A binder to this site on a phage head-tail joining protein from Oscillospiraceae has to satisfy acidic loops, exposed arginines and patches of aromatic and aliphatic side chains all at once. Covering the nonpolar parts risks burying a charge without a partner.

The target sequence is MSIMSNMQRVSLLRNVPIRSPTTGAVEQHLQSVGSIDMAIYQDDTLRISQTVQGDVTSHIGISAETAAKTDDVIVCADNRQYKVCTMPVGGRYKMVRLKELTGSDG

The starting antibody Fv is VH: EVQLVESGGGLVQPGGSLRLSCAASGFSISSSLIHWVRQAPGKGLEWVGWILPGIDLTDYADSVKGRFTISADTSKNTAYLQMNSLRAEDTAVYYCARGFNALAYWGQGTLVTVSS VL: DIQMTQSPSSLSASVGDRVTITCRASQDVRSYLAWYQQKPGKAPKLLIYSASSLQSGVPSRFSGSGSGTDFTLTISSLQPEDFATYYCQQSYSYRYTFGQGTKVEIK

Every structure here is a computer model, and every effect on binding is computed from those models, not measured. Binder residues carry H: for heavy or L: for light and are numbered sequentially along each chain. Target residues have no prefix.

At the start, CDR-H2 lies over Y41, I62 and Y93, while CDR-H3 meets D43, D44 and T45. The light chain reaches D55 and surrounds R97. Each design is built on the current lead, initially this Fv, and compared with it.

The first design, L:S50N, replaces a CDR-L2 serine that rests against V56. Predicted binding is essentially unchanged, so the serine stays. The asparagine only grazes V56, whose nonpolar side chain offers an amide no partner.

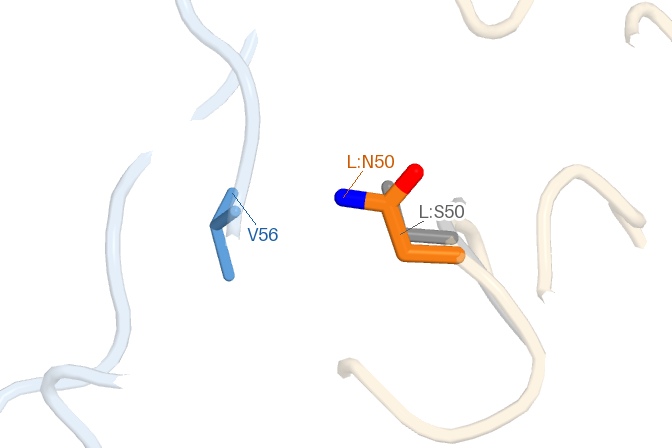
L:S50N beside V56, with the old side chain in gray, the new one in orange and target residues in blue. Dashes in these pictures mark polar contacts in a single prediction; the discussion ignores those that don't recur across predictions.

H:N101S + L:R30Y alters two polar anchors. H:N101 in CDR-H3 hydrogen-bonds to D43, R97 and the T57 backbone, while L:R30 in CDR-L1 pairs with D55 and bonds to the C85 backbone. The models show little difference in binding, and the lead stands. The serine holds only D43, and the tyrosine finds no stable contact. The pose shifts, and a new bond from H:S32 to D44 may offset some losses.

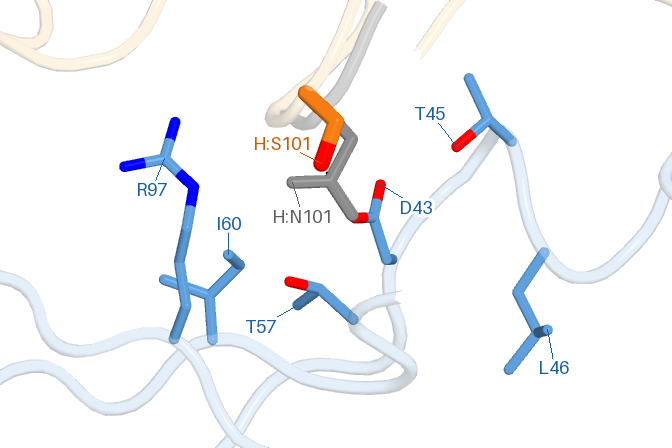
H:N101S with D43, T57 and R97.

Next comes H:I55L + L:S53W. The CDR-H2 isoleucine contacts I3 and Y93, and the CDR-L2 serine just brushes V52 and V56. The pair is predicted to improve binding and becomes the current lead. The leucine turns to Y41 and I62, while the tryptophan covers both valines. Greater nonpolar burial is a plausible cause, though the two effects cannot be separated.

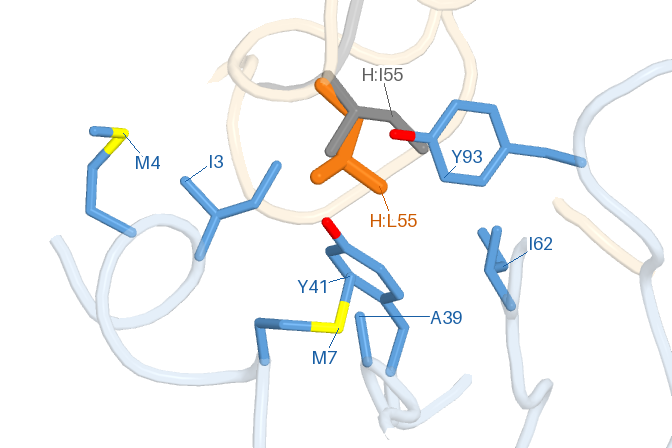
H:I55L among I3, Y41, I62 and Y93.

In H:L33T + H:A104L, the CDR-H1 leucine has no lasting target contact and the CDR-H3 alanine sits against T45. This design is predicted to impair binding and is dropped. The threonine gains hydrogen bonds to D43 and the new leucine still meets T45, so the contacts do not explain the decline.

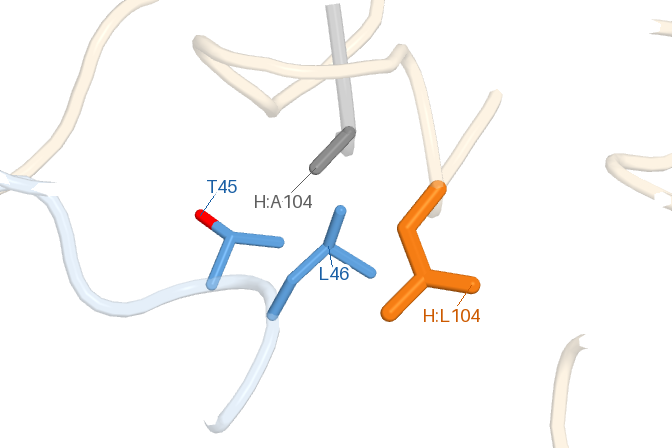
H:A104L next to T45 and L46.

H:L57Y changes a CDR-H2 leucine that leans on Y93. Binding is predicted to improve, making this the current lead. The tyrosine lies against R92 and Y93 and hydrogen-bonds to the backbone of G91 and Y93, while H:L55 also reaches Y93. A broad ring with a polar tip probably suits a loop that exposes both side-chain surface and backbone.

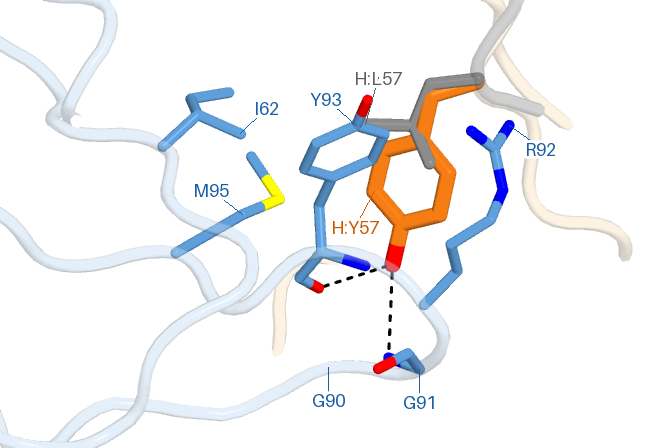
H:L57Y at the loop containing G91, R92 and Y93.

H:W50V + L:W53M removes the CDR-H2 tryptophan on M95 and the CDR-L2 tryptophan on V52 and V56. Together they are predicted to impair binding severely, and both tryptophans stay. The valine makes no sustained contact, and the methionine keeps only V52. Lost nonpolar coverage likely matters, but either site could be responsible.

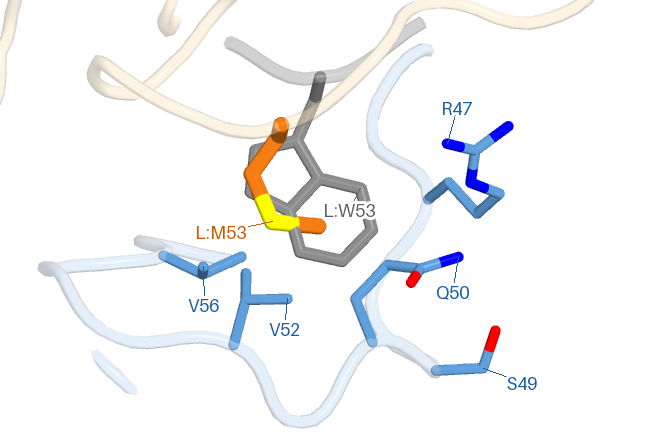
L:W53M near V52 and V56.

H:Y57N puts a small amide in place of the ring that engages G91, R92 and Y93. A large loss of binding is predicted, so the lead is retained. Asparagine keeps its hold on Y93, including the backbone bond, but misses G91 and R92. Neighboring leucines also lose contacts with Y41 and I62. Hydrogen bonding without the ring's reach appears insufficient.

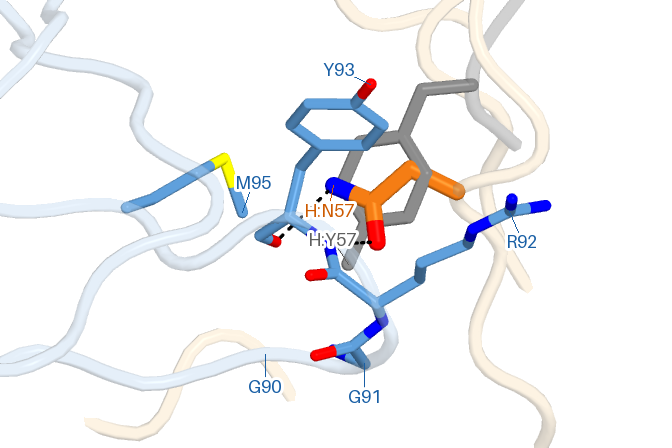
H:Y57N alongside G91, R92 and Y93.

With L:Y49F + L:Q55Y, the substitutions fall on a framework tyrosine that touches L46 and bonds to the R47 backbone, and a CDR-L2 glutamine that skims T45 and L46. Predicted binding holds about level, and neither is adopted. Phenylalanine gives up the bond but contacts T45 and L46, while the new tyrosine hardly reaches T45. The hydroxyl of L:Y49 seems dispensable here.

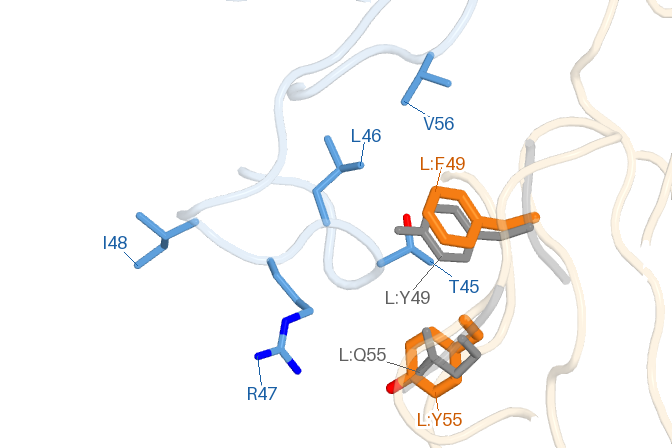
L:Y49F + L:Q55Y near T45, L46 and R47.

H:G99Y + L:Y32F + L:S91T spans three loops. The CDR-H3 glycine lightly touches T45. The CDR-L1 tyrosine bonds to the D55 backbone and contacts D55, T57, T86 and R97, and the CDR-L3 serine hydrogen-bonds to R97. The combination is predicted to impair binding sharply and is set aside. The models settle on no reliable pose, so there are no new contacts to interpret. Crowding at the former glycine is one untested possibility.

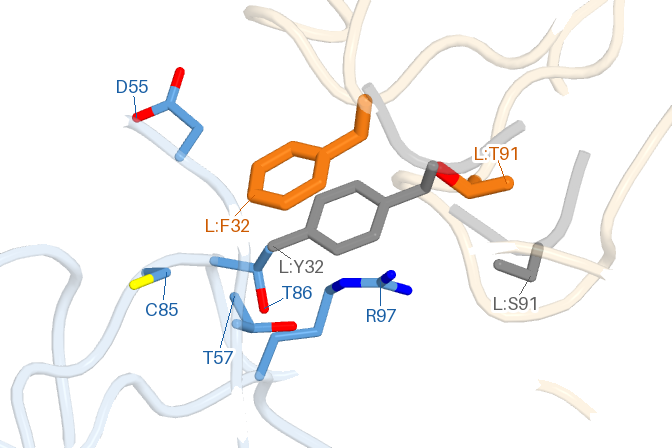
L:Y32F + L:S91T with D55, T57, T86 and R97.

H:Y57L + L:S91N restores leucine at the G91–Y93 loop and replaces the serine bonded to R97. The prediction is impaired binding, leaving the lead in place. Asparagine preserves the bonds to R97, but leucine touches only Y93. Given the earlier result for H:L57Y alone, the reversal could account for the loss.

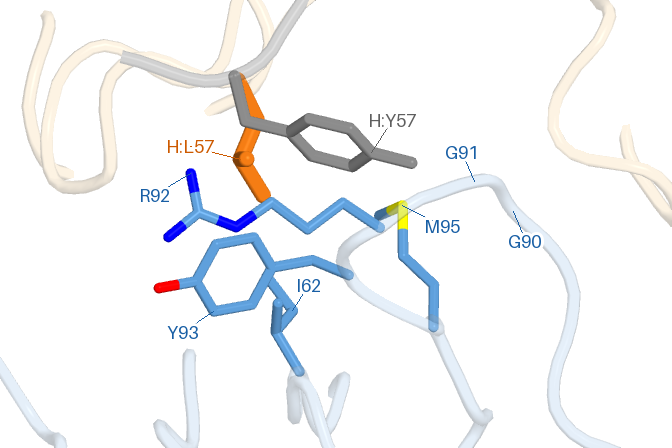
H:Y57L facing G91, R92 and Y93.

L:Y32R replaces the tyrosine lying among D55, T57, T86 and R97. It is predicted to impair binding greatly and is not kept. The arginine ends up against R97 instead of pairing with D55, and H:N101 loses hydrogen bonds to D43 and T57. Repulsion between the positive charges probably compounds the loss of the ring.

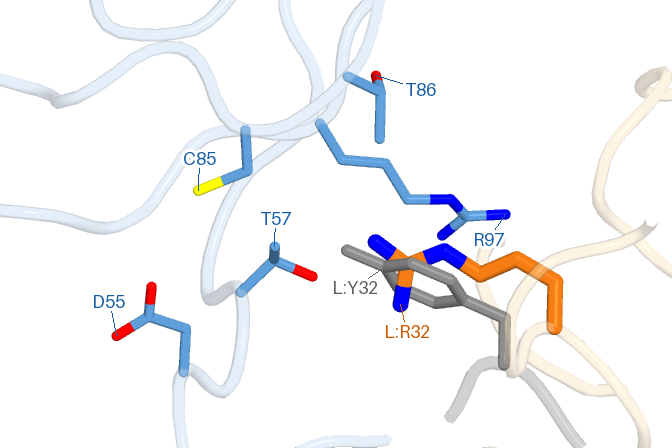
L:Y32R between D55, T86 and R97.

H:Y57E places an acid where the tyrosine meets G91, R92 and Y93. Modelled binding weakens, and the tyrosine remains. Glutamate touches Y93 but forms no salt bridge with R92. Like leucine and asparagine, it seems unable to span the loop, although the contacts leave unclear why asparagine fares worst.

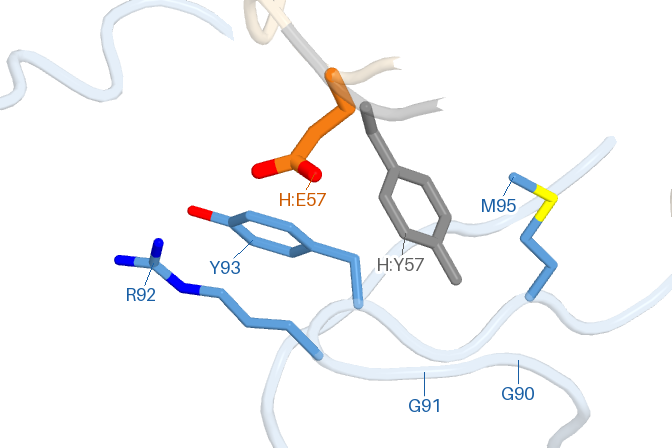
H:Y57E near R92 and Y93.

H:F100I exchanges the CDR-H3 ring that contacts Y41, D43 and I60 for a branched side chain. No appreciable change in binding is predicted, and the lead keeps phenylalanine. Isoleucine loses Y41 but retains D43 and I60, suggesting that nonpolar bulk is enough here.

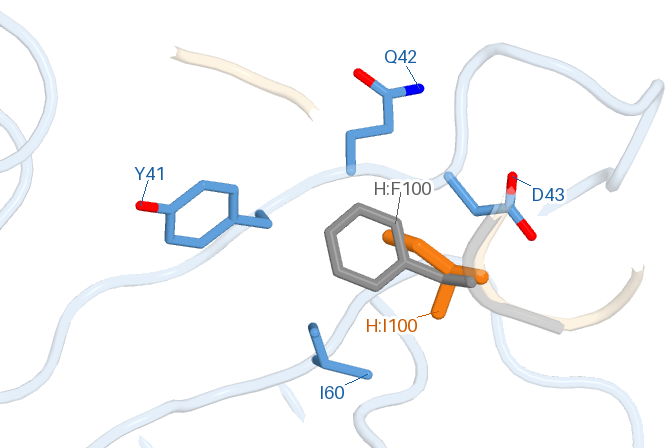
H:F100I with Y41, D43 and I60.

H:N101P alters the asparagine bonded to D43, T57 and R97. Predicted binding falls steeply, and the design is discarded. Proline merely brushes D43, T45 and R97. It cannot donate a hydrogen bond and it constrains the loop, so it probably fails to hold D43 as asparagine and serine both do.

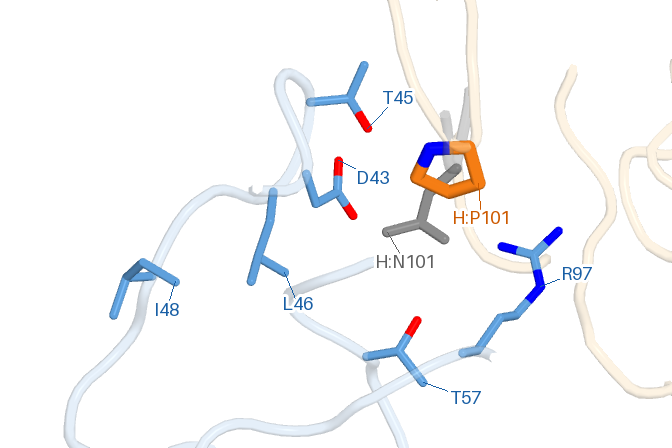
H:N101P near D43, T45 and R97.

H:N101S + H:A102L + L:Y49F changes that same asparagine, an adjacent alanine with no consistent target contact, and the tyrosine at L46 and R47. The set is predicted to improve binding and takes over as the current lead. Serine keeps the D43 bonds, leucine settles on D44 and T45, and phenylalanine meets T45 and I48. L:W53 also reaches I48, and L:Q55 bonds to R47. Tighter packing along this stretch is the likely reason. H:A102L is the only substitution not already seen in a neutral design, but it is never tested alone.

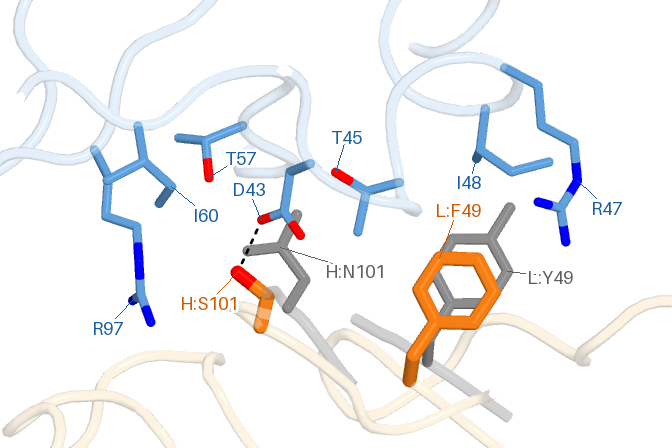
H:N101S + L:Y49F with D43, T45, I48 and R97.

L:S56P + L:S91R replaces a CDR-L2 serine that grazes R47 and the CDR-L3 serine whose backbone bonds to R97. Binding is predicted to be heavily impaired, so both serines stay. Proline contacts R47, but the L:Q55 bond to it disappears. Arginine retains the backbone bond while bringing positive charge toward R97. Either disturbance could contribute.

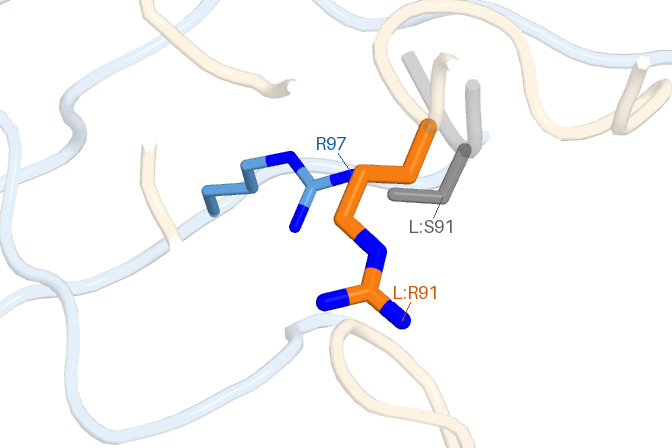
L:S91R beside R97.

The best design overall combines H:I55L + H:L57Y + H:N101S + H:A102L + L:Y49F + L:S53W. It has a confidently modelled interface and is predicted to bind far better than the starting Fv.

Its sequence is VH: EVQLVESGGGLVQPGGSLRLSCAASGFSISSSLIHWVRQAPGKGLEWVGWILPGLDYTDYADSVKGRFTISADTSKNTAYLQMNSLRAEDTAVYYCARGFSLLAYWGQGTLVTVSS VL: DIQMTQSPSSLSASVGDRVTITCRASQDVRSYLAWYQQKPGKAPKLLIFSASWLQSGVPSRFSGSGSGTDFTLTISSLQPEDFATYYCQQSYSYRYTFGQGTKVEIK

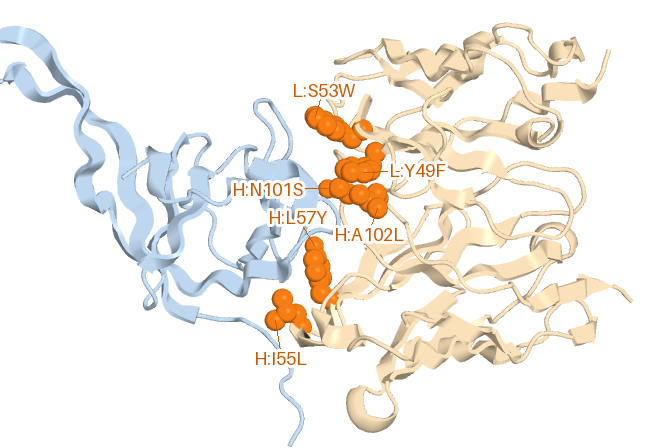
The final complex, with the target in pale blue, the binder in pale orange and side chains that differ from the start as orange spheres.

The predictions favor broad nonpolar coverage held in place by well-matched polar contacts. The clearest preference is tyrosine at H:57, spanning the G91–Y93 loop and bonding to its backbone. Tryptophans at H:50 and L:53 cover M95 and the V52/V56 patch, though their evidence comes from paired substitutions. Leucine at H:55 and H:102 and phenylalanine at L:49 likewise have support only in combination. H:100 accepts aromatic or branched nonpolar bulk over I60.

Among polar contacts, the models favor a small hydrogen-bond donor at H:101 for D43, and neutral neighbors for R97, such as tyrosine at L:32 and serine at L:91. The salt bridges from H:R98 to D44 and L:R30 to D55 persist, although the latter appears expendable. Avoid added positive charge near R97, proline at H:101, smaller side chains at H:57 and removing both tryptophans together.